# Designing a nanobody against a bacterial FHA domain-containing protein

Target, a bacterial FHA domain-containing protein, numbered from its first residue: MKRREETMPKLSISGDNGKNKEIPLPPQNFHIGRNEKNDLVLPDKTVSRQHARLLFNSDLHLWQIENLSTTNPVFHNDKQLVKPSLLFDQDVIEIGIYTLTFADDERLSDE

Starting nanobody, numbered the same way and serving as the first baseline: QVQLQESGGGLVQPGGSLRLSCAASGTTFSGHNLGWYRQAPGKERELVASISDEDDTKYAESVEGRFTISRDNVKNTLYLQMNSLKPEDTAMYYCRDYSTASWGQGTQVTVSS

Backbone model:
């Protein structure tokens, strides 16, 4: 992995009026949903209990987003997510009332 | 083609009431998560109220107890009843369908003496 820990990707969460939050993404599966078992808990009834996950694809060295909900959509840059999609810096994810922004710092010294 | 059209805005005195409506075409609201947002000049758009696919409601602190979100799935219409209006409620109000990622065009609410 070419990325140092202090440059890990982050999610910025908004949509709960004035409660902005940033969460680092370690290189492992990261689950999002209303249920307390998720890595990111979005406690609103517009969010499915197990709604989405972020996956690090080691072959591509890129993160992916996948909708796990059978009843509620995930939107990625205003498009409904129907299969796992790659995430790039500043991509926007919408889940219920929440907006999540994916931030992935660039590496300056490598290829 | 999904379209959301708000109506019911206008000029009202402080303490007054308005009822906003949002009519949908090209989709049905039954089973959808829906919401109302507002945007005052120079400010970011903010969530006012939401209603889940199971009719659970949530309100911004600034409007709780004064505003009521509801829907009528037969008429395919979302409502926002706004009571005890304050000048701070002045904004463009937008309908949101989270299930289709659709926005309405907005209806202006102005609270002024």
């Amino acid at each position: 992995m070419k990325r140092r820990e202090e440059t890990m990707p982050k999610l910025s969460i908004s949509g709960d009026n004035g409660k902005n939050k940033e969460i680092p993404l370690p290189p492992q599966n990261f689950h999002i949903g209303r249920n307390e078992k998720n890595d990111l808990v979005l406690p609103d009834k517009t969010v499915s209990r197990q709604h989405a996950r972020l996956l690090f694809n080691s072959d591509l060295h890129l993160w992916q987003i996948e909708n796990l909900s059978t009843t509620n959509p995930v939107f990625h840059n205003d498009k409904q997510l129907v299969k796992p999609s790659l995430l790039f810096d500043q991509d926007v994810i919408e889940i219920g009332i929440y907006t999540l922004t994916f931030a992935d710092d660039e590496r300056l010294s490598d290829e | 083609q999904v379209q959301l059209q708000e109506s019911g805005g206008g000029l009202v005195q402080p303490g007054g009431s308005l009822r906003l409506s949002c009519a949908a075409s090209g989709t049905t609201f039954s089973g959808h998560n829906l919401g109302w947002y507002r945007q005052a000049p120079g400010k970011e758009r903010e969530l006012v109220a939401s209603i889940s696919d199971e009719d659970d409601t949530k309100y911004a602190e600034s409007v709780e107890g004064r505003f009521t979100i509801s829907r009528d799935n037969v008429k395919n219409t979302l409502y926002l009843q706004m009571n005890s209006l304050k000048p701070e409620d002045t904004a463009m109000y937008y309908c949101r369908d989270y299930s289709t990622a659709s926005w309405g065009q907005g209806t202006q609410v102005t609270v002024s003496s």

Every structure and every outcome below was computed, not measured, so any predicted effect on binding may turn out to be mistaken.

## Round 1: N33→R / D56→L / Y98→F / S99→A

The set N33→R / D56→L / Y98→F / S99→A was computed to be unfavorable, so the baseline stayed as it was. In CDR1, the side chain of N33 had hydrogen-bonded to the backbone of the target's T46 and to N72, while also packing against T46. D56 in CDR2 had rested on the target's K45. In CDR3, Y98 had covered G96 and I97, and S99 had only grazed P73 and F75. The model found no dependable placement for the variant, so its new contacts cannot be read. One likely cost is the loss of D56's negative charge beside the positive K45.

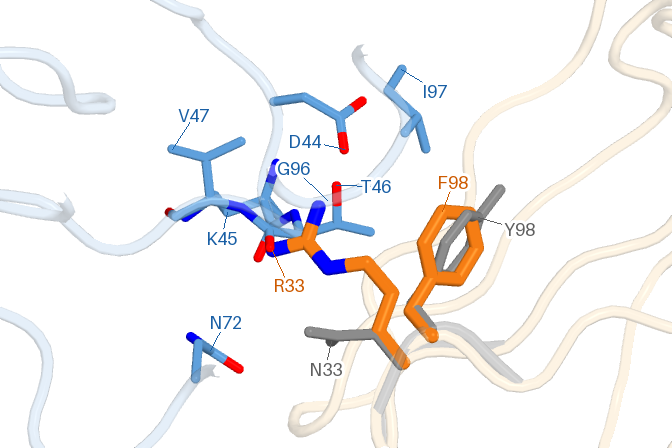
Close-up of N33→R and Y98→F laid onto the earlier pose, with the old side chains gray, the new ones orange and the target's residues, including T46, N72, G96 and I97, blue. The close-ups each come from a single predicted structure, whose polar contacts are dashed; only those that persist from model to model count as bonds in the text.

## Round 2: S50→L / R96→Y / T100→W / A101→V

Substituting S50→L / R96→Y / T100→W / A101→V was computed to be strongly unfavorable, and the baseline did not change. R96, in CDR3, had formed a salt bridge with the target's E94. Its neighbors T100 and A101 had met F75, the first lightly and the second more firmly, and S50 in CDR2 had made slight contact with I97. No trustworthy arrangement emerged for the new side chains. Tyrosine carries no positive charge to pair with E94, which probably hurt, though four changes came at once.

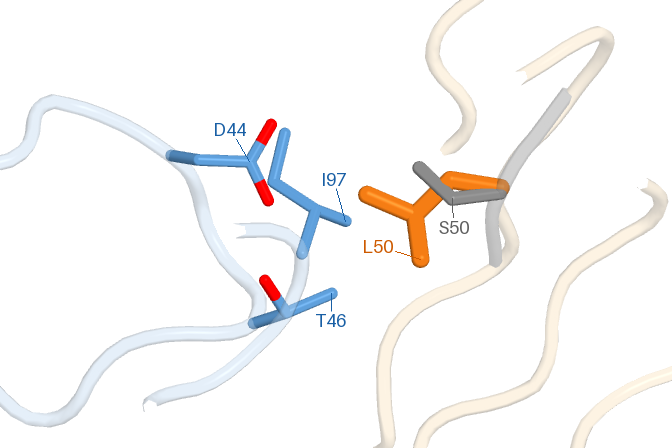
Close-up of S50→L laid onto the earlier pose, near target residues D44, T46 and I97.

## Round 3: N33→I / S52→I / D56→L / Y98→H

With N33→I / S52→I / D56→L / Y98→H, the design was computed to be far less favorable, and the substitutions were dropped. S52 and D56, both in CDR2, had packed on the target's K45. N33 had held T46 and N72, and Y98 had covered G96 and I97. None of these contacts could be traced with confidence in the variant. Isoleucine and leucine would set two greasy side chains beside a charged lysine, a plausible mismatch.

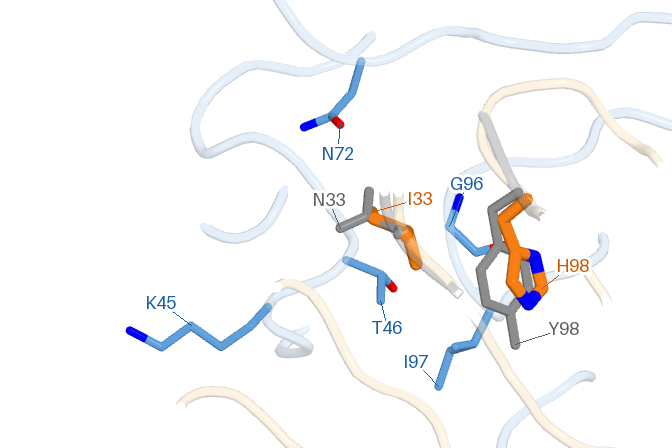
Close-up of N33→I and Y98→H laid onto the earlier pose, near target residues K45, T46, N72, G96 and I97.

## Round 4: D56→Q / T100→M / A101→F

The trio D56→Q / T100→M / A101→F was computed to be strongly unfavorable, leaving the baseline in place. D56 had lain against the target's K45, A101 had packed on F75, and T100 had touched F75 only lightly. The variant's position on the target was too uncertain to show what replaced them. Glutamine is polar but neutral, so giving up the negative charge near K45 may again have mattered. The two CDR3 changes cannot be separated from it.

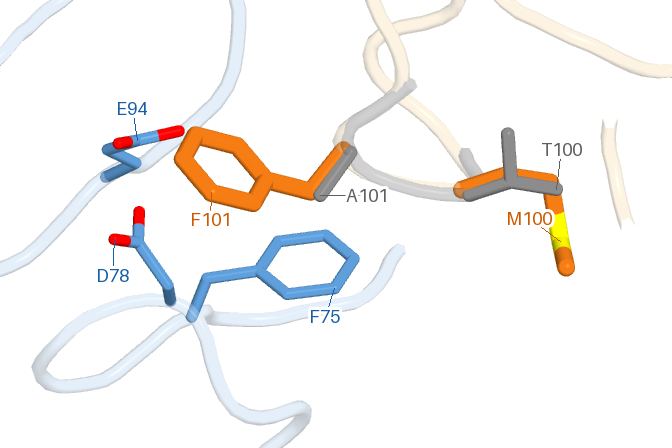
Close-up of T100→M and A101→F laid onto the earlier pose, near target residues F75, D78 and E94.

## Round 5: S30→I / N33→P / Y98→F / S99→F

Combining S30→I / N33→P / Y98→F / S99→F was computed to be highly unfavorable, and none of it was kept. S30, in CDR1, had no lasting contact with the target. N33 had supplied the hydrogen bonds to T46 and N72, Y98 the cover over G96 and I97, and S99 a light touch on P73 and F75. The model could not place the variant reliably. Y98→F removes only a hydroxyl and keeps the aromatic ring, but the contacts do not show which of the four changes did the damage.

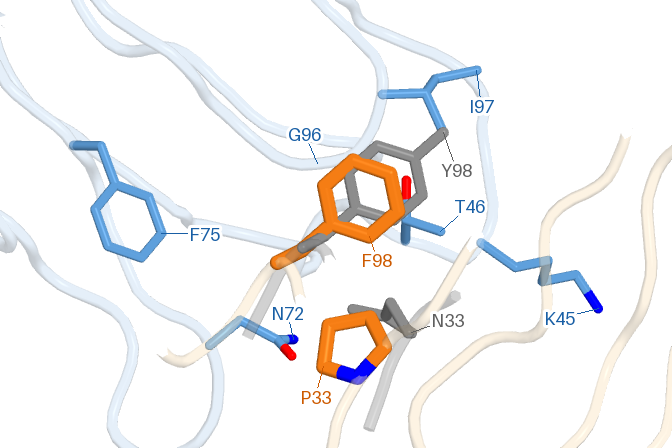
Close-up of N33→P and Y98→F, near target residues K45, T46, N72, F75, G96 and I97.

## Round 6: N33→Q / S50→Q / D53→S

Changing N33→Q / S50→Q / D53→S was computed to be strongly unfavorable, and the baseline stood. N33 had bonded to T46 and N72. In CDR2, S50 had brushed I97 and D53 had brushed N72. How the new residues would meet the target remained unresolved. Glutamine offers the same amide group as asparagine on a longer side chain, so the added length at 33 is one possible problem.

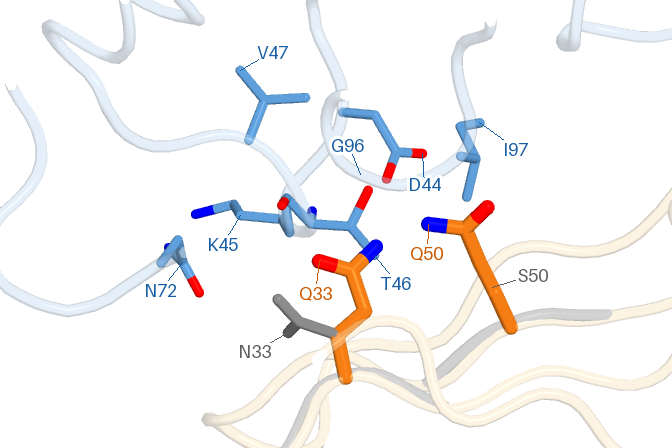
Close-up of N33→Q and S50→Q laid onto the earlier pose, near target residues D44, K45, T46, N72 and I97.

## Round 7: N33→L / R96→K / T100→Y

The substitutions N33→L / R96→K / T100→Y were computed to be far from favorable, with a large loss, and were not carried forward. N33 had bonded to T46 and N72, R96 had paired with E94, and T100 had lightly met F75. The variant gave no interface that could be trusted. Lysine keeps the positive charge of R96, so loss of charge opposite E94 cannot explain this result. The contacts leave the cause open.

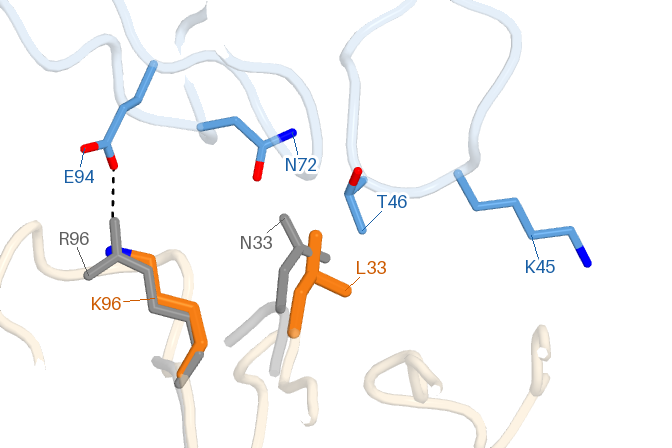
Close-up of N33→L and R96→K, near target residues K45, T46, N72 and E94.

## Round 8: N33→E / S99→I / T100→F

Together, N33→E / S99→I / T100→F were computed to be strongly unfavorable, and the baseline was retained. N33 had bonded to T46 and N72, while S99 and T100 had been only marginal neighbors of the target, S99 near P73 and F75 and T100 near F75. Again the complex could not be modelled with confidence. Isoleucine and phenylalanine are much bulkier than the residues they replaced, so crowding in CDR3 is one possibility.

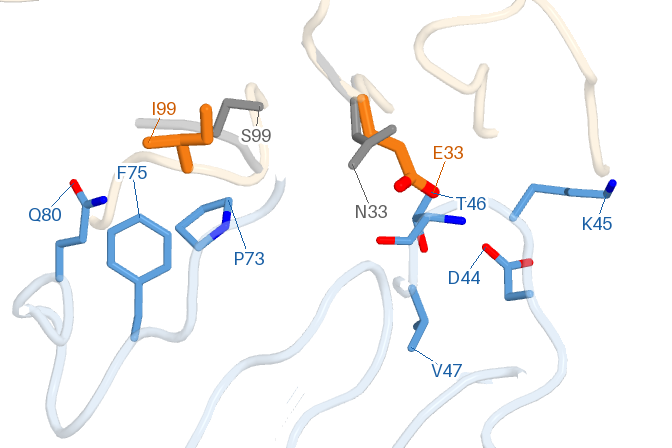
Close-up of N33→E and S99→I laid onto the earlier pose, near target residues D44, K45, T46, P73 and F75.

## Round 9: N33→G / S50→A / Y98→F / S99→Y

The group N33→G / S50→A / Y98→F / S99→Y was computed to be very unfavorable, so the baseline remained. N33 had both bonded to and packed against T46, besides bonding to N72. Y98 had covered G96 and I97, with S50 and S99 at the margins. The new interface stayed undefined. Glycine has no side chain to pack on T46, a likely loss, although three other changes accompanied it.

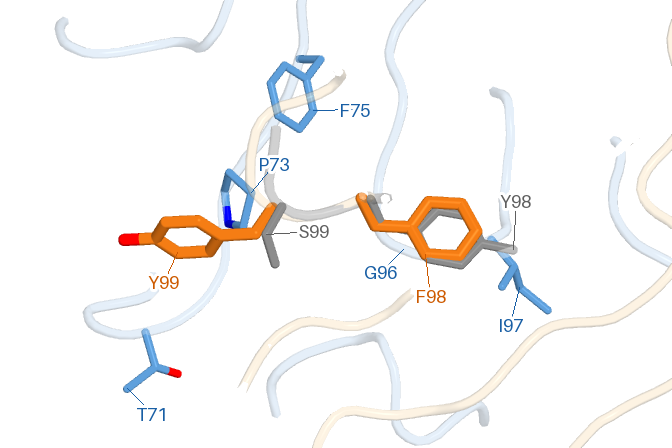
Close-up of Y98→F and S99→Y, near target residues T71, P73, F75, G96 and I97.

## Round 10: S50→G / S52→D / K58→R

Making S50→G / S52→D / K58→R was computed to be strongly unfavorable, and the CDR2 of the baseline was left intact. K58 had formed salt bridges with the target's D16 and D44, S52 had packed on K45, and S50 had skimmed I97. No reliable replacement contacts could be assigned. Arginine keeps the positive charge facing the two aspartates, so charge at 58 does not account for the drop, and the contacts offer no clear alternative.

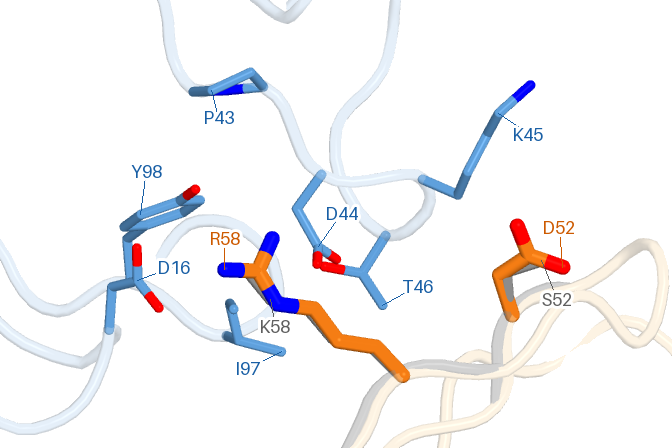
Close-up of S52→D and K58→R laid onto the earlier pose, near target residues D16, D44, K45 and I97.

## Round 11: N33→Y / D53→T / D56→E / T100→M

The combination N33→Y / D53→T / D56→E / T100→M was computed to be highly unfavorable and was set aside. N33 had bonded to T46 and N72, D56 had packed on K45, and D53 and T100 had made only slight contact with N72 and F75. The model did not commit to a position for the variant. Glutamate preserves the negative charge near K45, so the trouble may lie elsewhere. Tyrosine is far larger than asparagine and could crowd the space at 33.

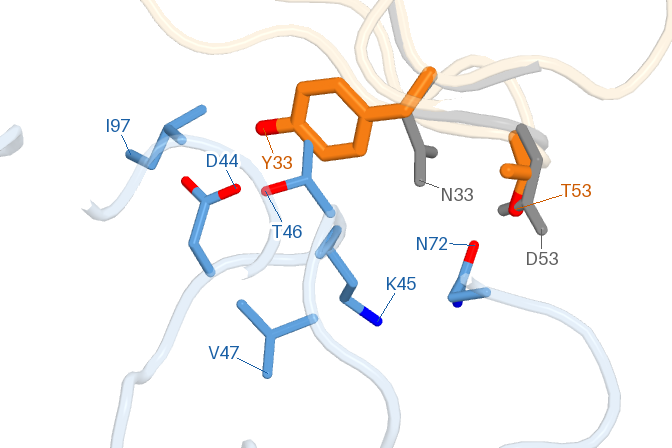
Close-up of N33→Y and D53→T laid onto the earlier pose, near target residues D44, K45, T46, N72 and I97.

## Round 12: N33→D / D53→N / T100→S

Trying N33→D / D53→N / T100→S was computed to be strongly unfavorable, and the baseline held. N33 had bonded to T46 and N72, D53 had grazed N72, and T100 had grazed F75. All three replacements are close in size to the originals, yet the variant could not be placed securely. Aspartate swaps a neutral amide for a negative charge, a plausible reason for trouble at 33, but the three changes were not tested apart.

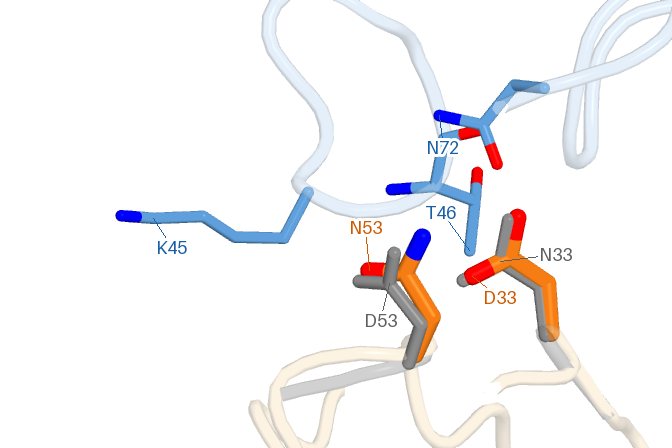
Close-up of N33→D and D53→N laid onto the earlier pose, near target residues K45, T46 and N72.

## Round 13: S50→T / D56→S / Y98→V

Swapping S50→T / D56→S / Y98→V was computed to be strongly unfavorable, and the baseline was kept. Y98 had packed over G96 and I97, D56 had lain on K45, and S50 had only skirted I97. Where the new side chains would sit was unclear. Valine is smaller than tyrosine and lacks its aromatic ring, so it probably covers G96 and I97 less well.

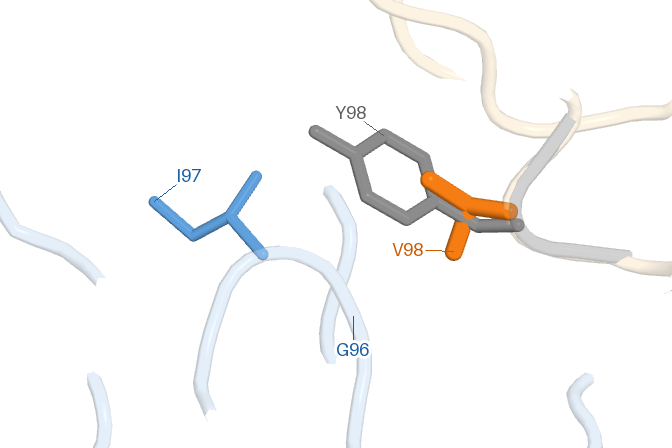
Close-up of Y98→V laid onto the earlier pose, near target residues G96 and I97.

## Round 14: D53→H / Y98→F / S99→N / A101→R

The set D53→H / Y98→F / S99→N / A101→R was computed to be strongly favorable, and all four substitutions entered the new baseline. D53 had barely met N72, whereas H53 hydrogen-bonded to it. F98 kept the packing of Y98 on G96 and I97. N99 packed on P73, where S99 had made only passing contact. A101 had packed on F75 alone. R101 kept that contact, added packing on D78 and E94, and formed salt bridges with both. A positive charge facing two acids is a likely contributor, though the gain belongs to the set.

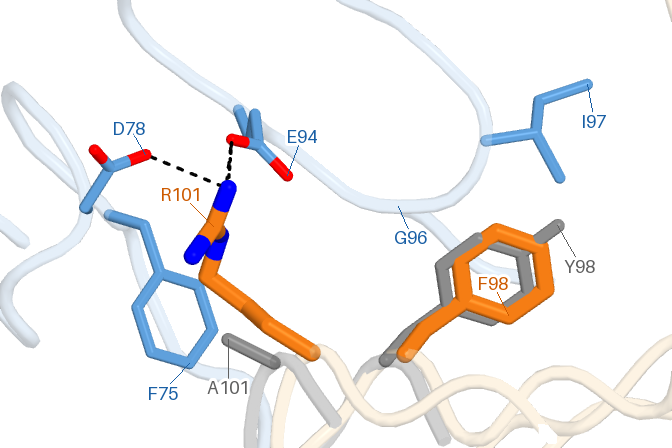
Close-up of Y98→F and A101→R, near target residues F75, D78, E94, G96 and I97.

## Round 15: N33→A / E54→D / K58→N

The substitutions N33→A / E54→D / K58→N were computed to be strongly favorable against the round 14 design, and all three joined the baseline. A33 lost the hydrogen bonds of N33 but still packed on T46. Position 54, in CDR2, had no lasting target contact before or after. N58 gave up the salt bridges of K58 with D16 and D44, packing instead on D44 and K45 and hydrogen-bonding to the backbone of K45. Elsewhere, S50 gained a hydrogen bond to D44, H53 packed on T71, and F98 also reached T46, while R101 lost its packing on E94 but not its salt bridge. The new contacts may outweigh those lost, but no single change can claim the gain.

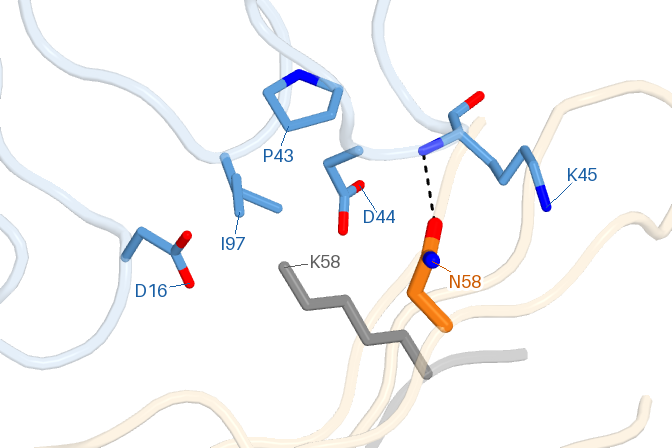
Close-up of K58→N, near target residues D16, P43, D44, K45 and I97.

## Round 16: D56→F / F98→Y / N99→D

Introducing D56→F / F98→Y / N99→D was computed to be strongly unfavorable, so the round 15 design remained the baseline. D56 had packed on K45, F98 on T46, G96 and I97, and N99 on P73. The variant's contacts could not be established. Phenylalanine removes the negative charge beside K45, a likely cost, but the CDR3 changes may have contributed.

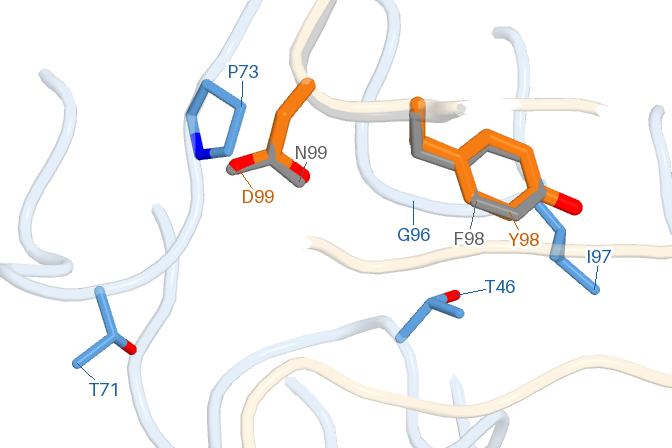
Close-up of F98→Y and N99→D laid onto the earlier pose, near target residues T46, T71, P73, G96 and I97.

## Round 17: S52→N / D56→Q / N58→V / R101→K

The changes S52→N / D56→Q / N58→V / R101→K were computed to be strongly unfavorable, and the baseline was unchanged. S52 and D56 had packed on K45, N58 had bonded to the backbone of K45, and R101 had paired with D78 and E94. No convincing interface was recovered. Valine's side chain cannot form the hydrogen bond that N58 made, a probable loss. Lysine retains the charge of R101, so charge there is not the explanation.

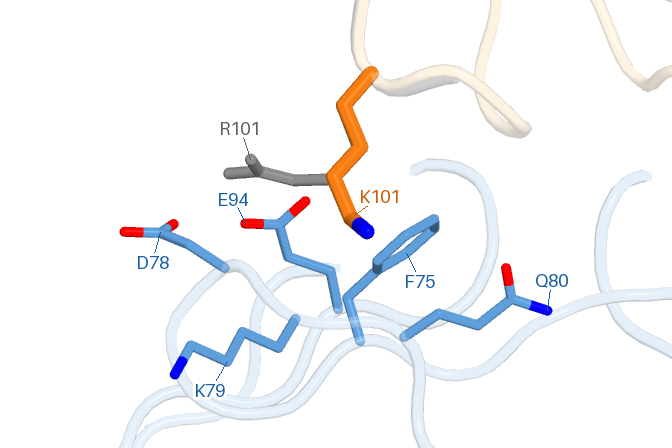
Close-up of R101→K laid onto the earlier pose, near target residues F75, D78, K79, Q80 and E94.

## Round 18: H53→S / N99→D / R101→Y

Replacing H53→S / N99→D / R101→Y was computed to be strongly unfavorable, and nothing was carried forward. H53 had packed on T71, N99 on P73, and R101 on F75 and D78, with salt bridges to D78 and E94. The variant could not be positioned reliably. Tyrosine has no positive charge to offer those two acids, which likely weakened the predicted interface.

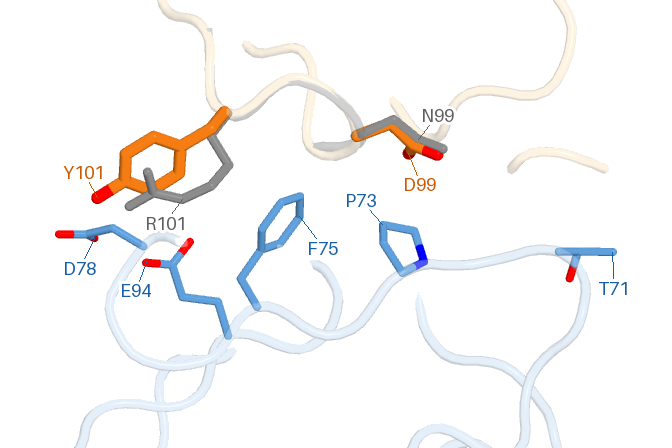
Close-up of N99→D and R101→Y laid onto the earlier pose, near target residues T71, P73, F75, D78 and E94.

## Round 19: S52→T / D56→E / N58→Y / F98→D

The four substitutions S52→T / D56→E / N58→Y / F98→D were computed to be strongly unfavorable, and the baseline stood. S52 and D56 had packed on K45, N58 had contacted D44 and K45, and F98 had covered T46, G96 and I97. The model again gave no firm answer about the new contacts. Aspartate puts a small, charged group where an aromatic ring had met I97, a likely mismatch.

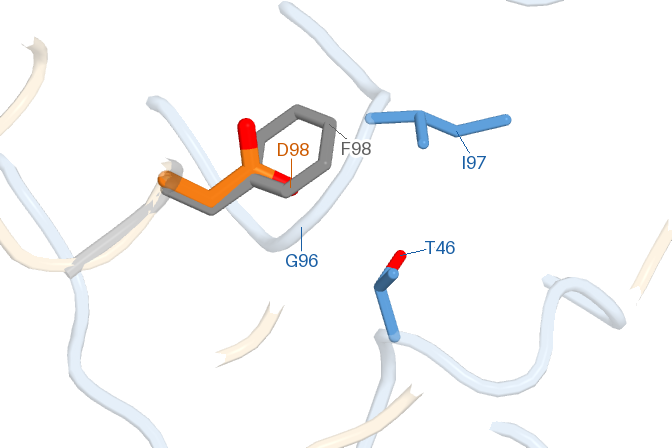
Close-up of F98→D laid onto the earlier pose, near target residues T46, G96 and I97.

## The final design

The best design overall was the one from round 15, computed to be far more favorable than the start. It carries N33→A / D53→H / E54→D / K58→N / Y98→F / S99→N / A101→R.

Final nanobody: QVQLQESGGGLVQPGGSLRLSCAASGTTFSGHALGWYRQAPGKERELVASISHDDDTNYAESVEGRFTISRDNVKNTLYLQMNSLKPEDTAMYYCRDFNTRSWGQGTQVTVSS

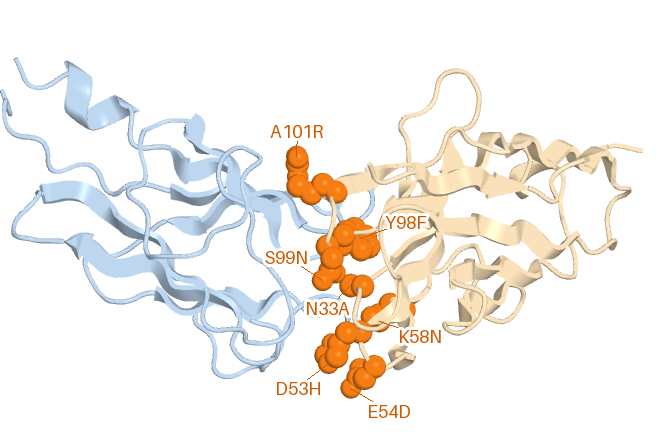
The whole final complex, with the target pale blue, the nanobody pale orange and the side chains that differ from the start shown as orange spheres.

## What this target wants from a binder

The predictions favor a CDR3 that pairs positive charge with the target's acids. R96 faces E94, and R101 faces D78 and E94. Sets containing lysine at either position did poorly, so charge alone may not suffice, but lysine was never tested by itself. Between the arginines, an aromatic residue at 98 suits G96 and I97. Phenylalanine was in both favorable sets but also in three unfavorable ones, so it depends on its company. N99 appears useful against P73, and both sets with aspartate there failed.

In CDR2, the predictions favor keeping S52 and D56 against K45. Every set that altered either one did poorly, even when glutamate preserved the charge at 56. S50 is best left alone, since it later bonded to D44. H53 and N58 fit the final interface, N58 through a hydrogen bond rather than a salt bridge. In CDR1, a small alanine at 33 was accepted beside T46, while sets with larger, charged or side-chain-free replacements failed. L47, in the framework, was never varied. Its backbone hydrogen-bonds to N17 and its side chain packs on I97, so there is reason to keep it.

What to avoid, on these predictions, is removing charge opposite K45, D78 or E94, placing charge against I97, or changing T100, where no tested set succeeded. Because substitutions always came in groups, these remain preferences to test one at a time.